Interviewer: A glutamate in one loop of the target meets both antibody chains. What are we looking at?

Designer: The phosphocarrier protein HPr from Poribacteria bacterium, facing an antibody Fv. All structures and outcomes here are computed, and none is measured.

Interviewer: The target sequence is: MATSNVPLLHRLSFRSGSEVMVEKTVTVQNVSGLDMQTAAMIAENSGRFQADIYLQQGSMRANAKSVMGVMMLAARRGSELTIIANGEDEEIAMVRMESLLTEAFEVEVTSP

The starting antibody is: VH: QVQLVQSGAEVKKTGSSVKVSCKASGYDFTLLLIHWVRQAPGQALEWMGHFRIYRGTTKYNDKFKGRVTLTVDRSMSTAYMELSSLRSEDTAMYYCKTLAGISSYWGQGTMVTVSS VL: DIVMTQSPDSLAVSLGERATINCKSSQSLYNSDSGKNKLTWYQQKPGQPPKLLIYWASTLASGVPDRFSGSGSGTDFTLTISSLQAEDVAVYYCQNGNPDVLTFGQGTKVEIK

In silico complex, binder last:
């Protein structure tokens, strides 16, 4: 079996009206999951982009620019979150958000 | 941060073509969406199309009816706009632009003058 | 296709007085998911490329004096210069934020009366 070293998937999605979006998936690997501090950091960083940015877990989609919206996902270790960006700077936003979430969800190096 | 530097002014005859370059620096070229916008002397800004480099896709303003061709050279970090079958009303300043974050970046403009 | 219509086409205002420019879009620019109106304002002086003034209808770009403000939502938007300065003589453009059909208003020339 050929093993992919690409842990994140890029795909294009269409909506009515000819919109095209980019998507990438990250996995929550840390014990703490998506906490308030991480949600605030996500909202702050995503707010620096023109693109609309969402985090999706299953059928639940949250505005990444909203701390409360992100918290409502209640993502736990092992969850898959899909980053969705749509706008003029969507590719730049995706690279930044993928990096941010990958770092935020790293397995903890030190045990409490 | 992003810098867009365009090729120099062009004087062309009716019926010919022009190809304007736009070299980008200061950011990963493959992540940019490059718009082309023109402005005839004393007239409004007019969008011509864009190239979304990551996807390799284009969108065109239908007004130009296939006279515009947008291409890129990824190795040179350069976008190109070619306008064919030139007419006198194509005399304009041609700009490339992109948006990176909430900042808008414009090239310096390329004056294209079309005469008989 | 989103048509952007500005009014007036030109405007003469005394120094220190208020200038008001209107922009109407043929379709709503409001995005309910973000809560933002995707409307941009540019300033352009002769011989220069356009300069970003306002994005998301009401947010000032970095370095823009606070005498500039933007307001409105949906289809109706306004750019206001609260106290016109000599350096504000320019043409002002609104632009919809749809990158697949980027359209500009026809421009409003602001002059000193």
């Amino acid at each position: 079996m050929a093993t992919s070293n690409v842990p994140l998937l890029h795909r294009l999605s269409f909506r009515s009206g000819s919109e095209v979006m980019v998507e990438k998936t990250v996995t929550v690997q840390n014990v703490s999951g998506l906490d308030m501090q991480t949600a605030a950091m996500i909202a702050e960083n995503s707010g620096r982009f023109q693109a609309d940015i969402y985090l999706q877990q299953g059928s639940m989609r949250a505005n990444a620019k909203s701390v409360m919206g992100v918290m409502m996902l209640a993502a736990r270790r092992g969850s898959e979150l899909t980053i969705i960006a749509n706008g003029e700077d969507e590719e730049i936003a995706m690279v930044r958000m993928e990096s941010l979430l990958t770092e935020a969800f790293e397995v903890e190096v030190t045990s409490p | 941060q992003v810098q867009l530097v365009q090729s120099g002014a062009e004087v062309k005859k009716t019926g010919s073509s022009v190809k304007v370059s736009c070299k980008a620096s200061g950011y990963d070229f493959t992540l940019l969406l490059i718009h082309w916008v023109r402005q005839a002397p004393g007239q409004a800004l007019e969008w011509m199309g864009h190239f979304r480099i990551y996807r390799g896709t284009t969108k065109y303003n239908d007004k130009f009816k296939g006279r515009v061709t947008l291409t890129v050279d990824r190795s040179m970090s350069t976008a190109y706009m070619e306008l064919s079958s030139l007419r006198s009303e194509d005399t304009a300043m041609y700009y490339c632009k992109t948006l990176a974050g909430i900042s808008s970046y414009w090239g310096q403009g390329t004056m294209v003058t079309v005469s008989s | 296709d989103i048509v952007m219509t500005q009014s007036p086409d030109s405007l003469a205002v005394s120094l220190g007085e208020r200038a008001t420019i209107n922009c109407k879009s043929s379709q709503s620019l409001y995005n309910s998911d973000s809560g933002k109106n995707k409307l941009t304002w540019y300033q352009q002086k002769p011989g220069q490329p356009p300069k970003l003034l306002i994005y998301w209808a009401s947010t000032l770009a970095s370095g823009v004096p606070d005498r500039f403000s933007g307001s409105g939502s949906g289809t109706d938007f306004t750019l206001t210069i609260s106290s016109l300065q000599a350096e504000d003589v320019a043409v002002y453009y609104c632009q919809n934020g749809n990158p697949d059909v980027l359209t500009f208003g026809q421009g409003t020339k602001v002059e000193i009366k």

Numbering is sequential along each chain. H: and L: mark heavy and light residues, and target residues have no prefix, so that glutamate is E88. How does H:L99->F with H:G101->K fare?

Designer: It scores far below the starting design, our incumbent. In CDR-H3, H:L99 lies against Q50, E88 and D89, while the H:G101 backbone hydrogen-bonds to D89. The mutant has no reliable pose. Crowding is plausible, but neither substitution can be singled out.

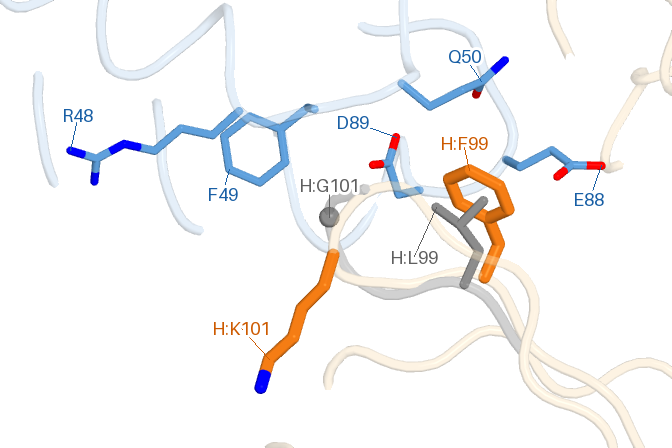
H:L99->F and H:G101->K near Q50, E88 and D89, with old side chains gray, new ones orange and target residues blue. Dashes in these pictures mark polar contacts in a single prediction; some don't hold up in repeat predictions, and the text doesn't count them.

Interviewer: What about H:R52->D?

Designer: A large predicted loss. This CDR-H2 arginine forms salt bridges with E90 and E91 and hydrogen-bonds to the G87 backbone. Aspartate would face those glutamates with their own charge, which probably explains why no convincing complex emerges.

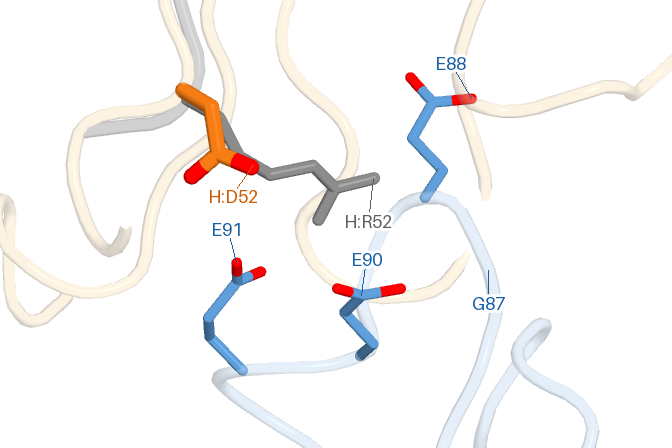
H:R52->D laid onto the earlier pose, beside G87, E90 and E91.

Interviewer: And H:L31->M, in CDR-H1?

Designer: Predicted affinity decreases. Both side chains rest on E91 and V95 in a target helix, so the contacts don't explain the difference.

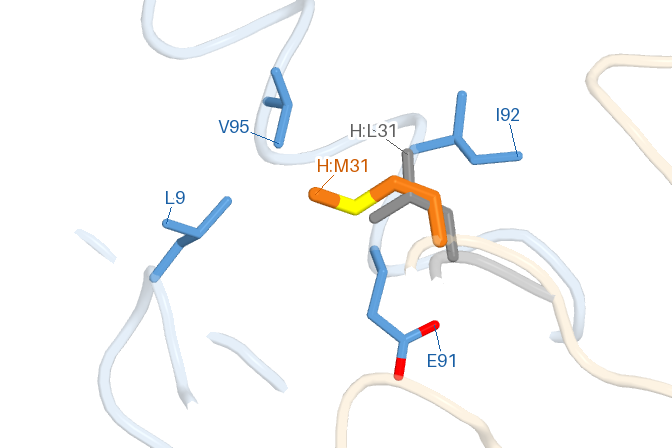
H:L31->M with E91, I92 and V95.

Interviewer: On the light chain, what does L:D33->Y do?

Designer: That mutant is predicted to bind more weakly. The CDR-L1 aspartate hydrogen-bonds to Y54. Tyrosine gives up that bond and spreads over R15, M21, Y54 and R61. H:I102 gains Q50, but heavy-chain contacts with E91, E88 and the V20 backbone disappear, suggesting that the ring shifts the whole fit.

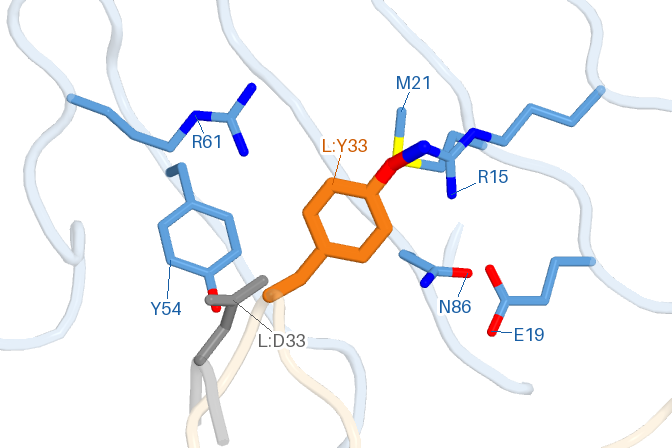
L:D33->Y among R15, M21, Y54 and R61.

Interviewer: Suppose we combine H:Y54->N and L:W56->T.

Designer: The pair scores below the incumbent. Asparagine keeps the tyrosine's contact with E91 and adds a hydrogen bond, but threonine loses the CDR-L2 tryptophan's hold on F49 and Q50. The H:R52 bridge to E91 and the L:S34 bond to D52 also go. Losing the tryptophan may matter, though it isn't tested alone.

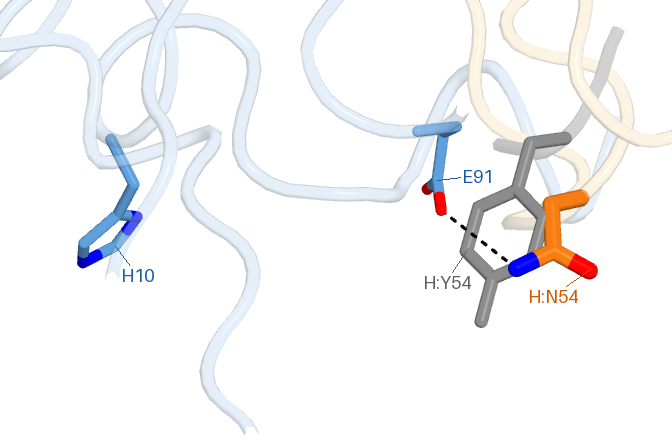
H:Y54->N beside the target's H10 and E91.

Interviewer: How about H:L33->F?

Designer: Predicted affinity decreases sharply. The CDR-H1 leucine sits against E88, and with phenylalanine there is no trustworthy pose. I infer that the space is too tight for the ring.

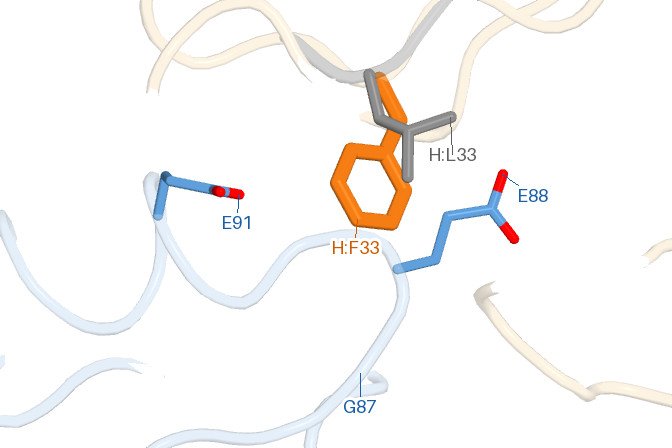
H:L33->F laid onto the earlier pose, near G87, E88 and E91.

Interviewer: What happens with L:G97->I?

Designer: A predicted gain, and it becomes the incumbent. The CDR-L3 glycine only grazes Q50, whereas isoleucine nestles against Q50 and E88. Filling that space apparently outweighs losing the L:S34 bond to D52 and the L:P99 contact with E88.

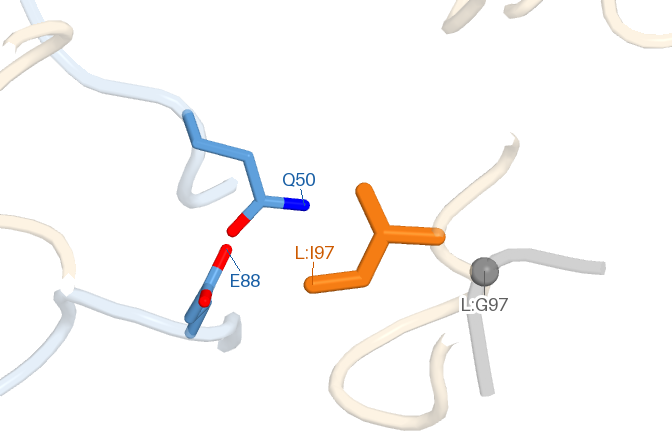
L:G97->I with Q50 and E88.

Interviewer: And H:G101->Y together with L:P99->E?

Designer: This mutant scores above the incumbent, so both substitutions carry forward. The glycine and proline have only glancing contacts by now. Tyrosine covers F49 and I92, a hydrophobic surface that suits a ring. Glutamate lands against E19, an unpromising meeting of like charges. The tyrosine looks the likelier contributor, but their effects aren't separated.

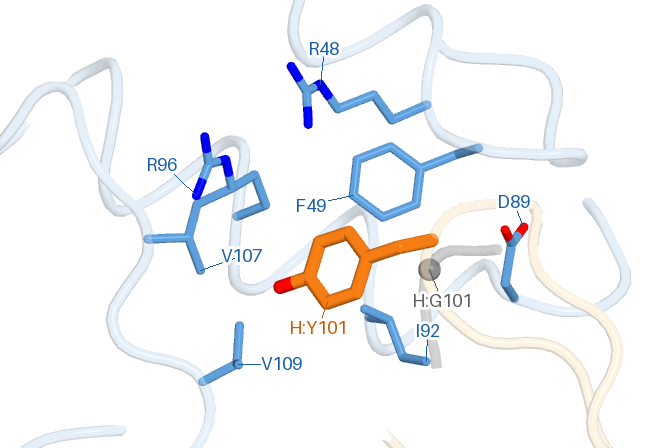
H:G101->Y near R48, F49, D89 and I92.

Interviewer: What does L:D33->N bring?

Designer: It is predicted to bind more tightly and takes over as incumbent. The aspartate touches Y54 but sits near negatively charged D52. Asparagine lies against D52 and K65, hydrogen-bonding to N63, K65 and the I53 backbone, while its own backbone also bonds to N63. The L:K38 salt bridge to D52 is lost. A neutral amide probably removes the repulsion and lets the loop settle.

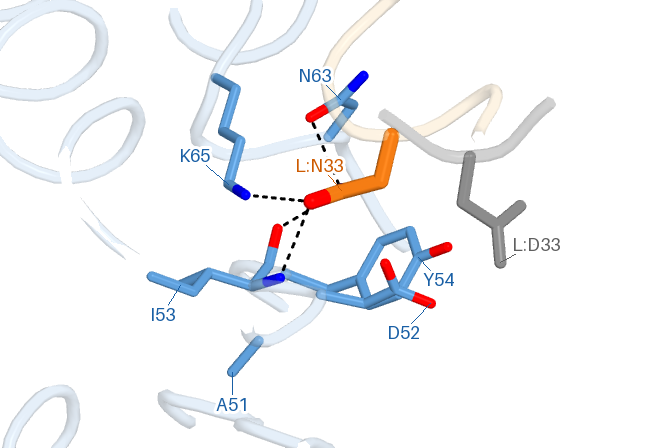
L:D33->N with D52, I53, N63 and K65, the old binder laid onto the new pose.

Interviewer: Does H:T30->D change anything?

Designer: Predicted affinity is essentially unchanged, so the incumbent stays. This CDR-H1 threonine merely brushes N5 and V6, and aspartate finds no lasting partner.

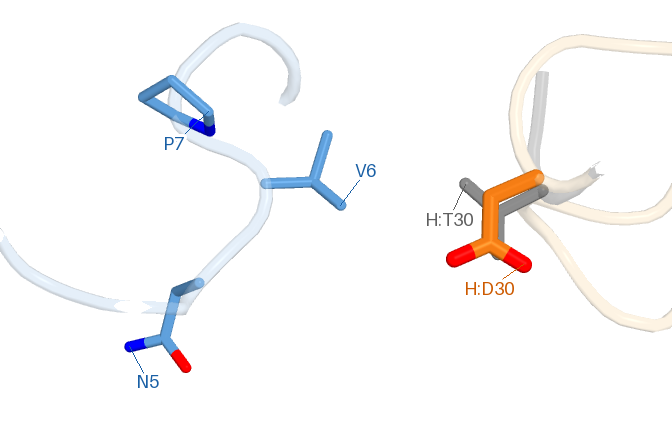
H:T30->D near N5, V6 and P7.

Interviewer: How do H:Y54->T and H:I102->V do together?

Designer: They score about level with the incumbent and aren't kept. Threonine gives up the tyrosine's contact with V6 but hydrogen-bonds to E91. Valine leans on R48, which isoleucine only skims, and L:E99 no longer sits close to E19. These changes may be minor, or may cancel.

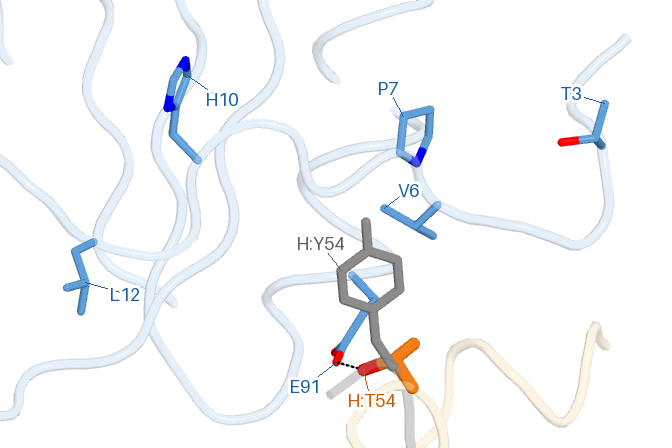
H:Y54->T near V6 and E91.

Interviewer: And H:R55->Q?

Designer: No appreciable predicted change, so we keep arginine. It lies along L12 and V20 and forms a salt bridge with E90, while glutamine just hydrogen-bonds to E90. A neutral polar partner seems sufficient at this CDR-H2 position.

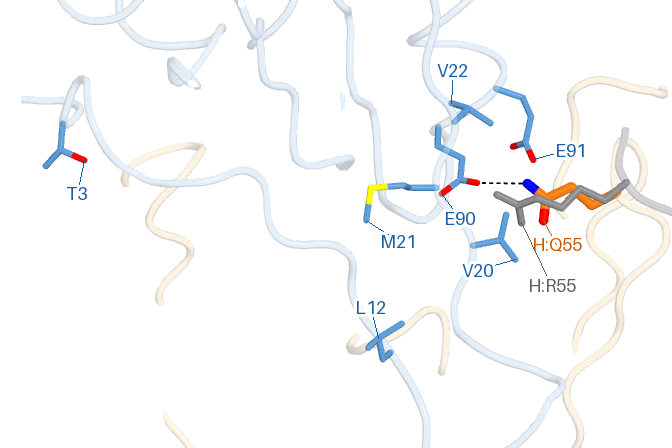
H:R55->Q with L12, V20 and E90.

Interviewer: What of H:L31->W with L:N33->R?

Designer: The mutant is predicted to bind far more weakly. Tryptophan adds I92 to the leucine's contacts with E91 and V95. Arginine gains a salt bridge to D52 and a hydrogen bond to Y54, but loses asparagine's side-chain bonds to I53, N63 and K65. H:R52 also picks up the E88 backbone. Either bulky substitution could be responsible, and the new contacts evidently don't compensate.

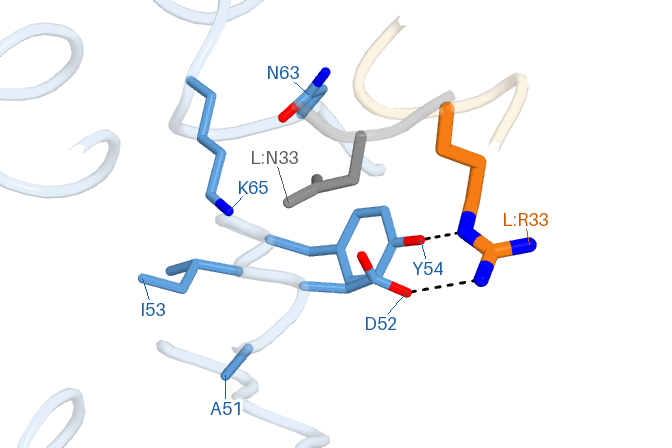
L:N33->R among D52, Y54, N63 and K65.

Interviewer: How does L:L102->N fare?

Designer: It's a predicted loss. Either residue at this CDR-L3 position hardly reaches E88, but the neighbors rearrange. H:L33, H:H35 and H:R52 gain contacts with E88, and L:E99 moves clear of E19, while the H:K97 salt bridge and L:I97 contact with E88 vanish. Leucine may therefore support the pocket indirectly.

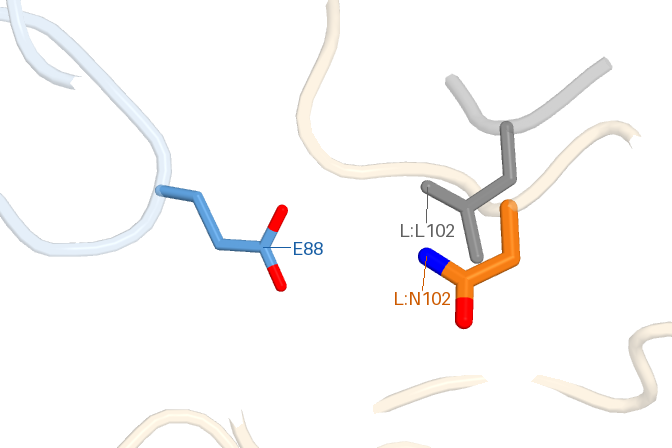
L:L102->N beside E88.

Interviewer: And H:H35->G?

Designer: It scores far below the incumbent. The histidine hydrogen-bonds to E88, and without it no dependable pose is found. Glycine presumably leaves a cavity and deprives the carboxylate of a partner.

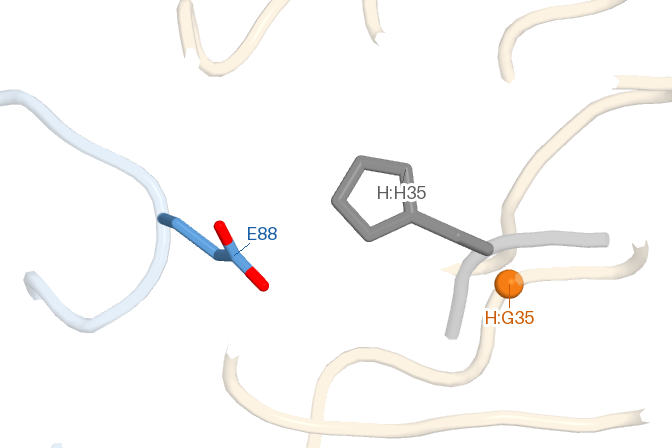
H:H35->G beside E88.

Interviewer: Which design comes out best overall?

Designer: The one carrying H:G101->Y, L:D33->N, L:G97->I and L:P99->E. It scores far above the start, with a confidently predicted interface.

Its sequence is: VH: QVQLVQSGAEVKKTGSSVKVSCKASGYDFTLLLIHWVRQAPGQALEWMGHFRIYRGTTKYNDKFKGRVTLTVDRSMSTAYMELSSLRSEDTAMYYCKTLAYISSYWGQGTMVTVSS VL: DIVMTQSPDSLAVSLGERATINCKSSQSLYNSNSGKNKLTWYQQKPGQPPKLLIYWASTLASGVPDRFSGSGSGTDFTLTISSLQAEDVAVYYCQNINEDVLTFGQGTKVEIK

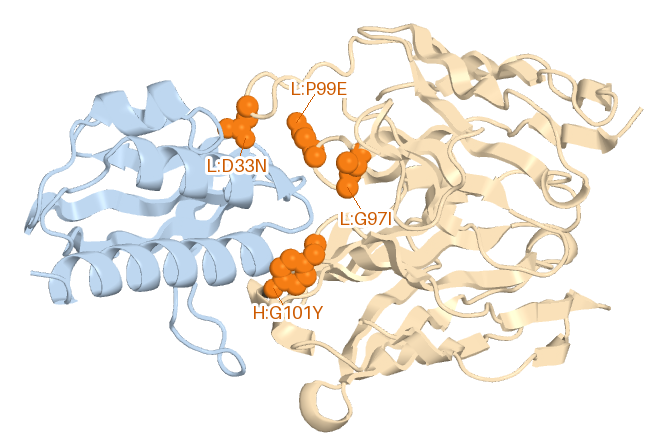
The final complex, with the target pale blue, the binder pale orange and side chains that differ from the start as orange spheres.

Interviewer: So what does this target want from a binder?

Designer: The predictions favor polar and positive partners for its acidic stretch: H:H35 and H:K97 at E88, and H:R52 at E90 and E91. Around these they favor snug hydrophobic residues, with L:I97 and H:L99 against Q50 and E88, and leucines at H:31, H:33 and L:102. Near D52, N63 and K65, the small neutral amide of L:N33 does best. H:Y101 over F49 and I92 and L:W56 against Q50 look useful, though each is judged only in a paired mutant. H:30 and H:55 appear more forgiving.

The predictions argue against an acid at H:52, a ring at H:33 or L:33, and removing the H:35 side chain. Extra contacts alone are no reason to expect tighter binding, especially when they disturb the arrangement around E88.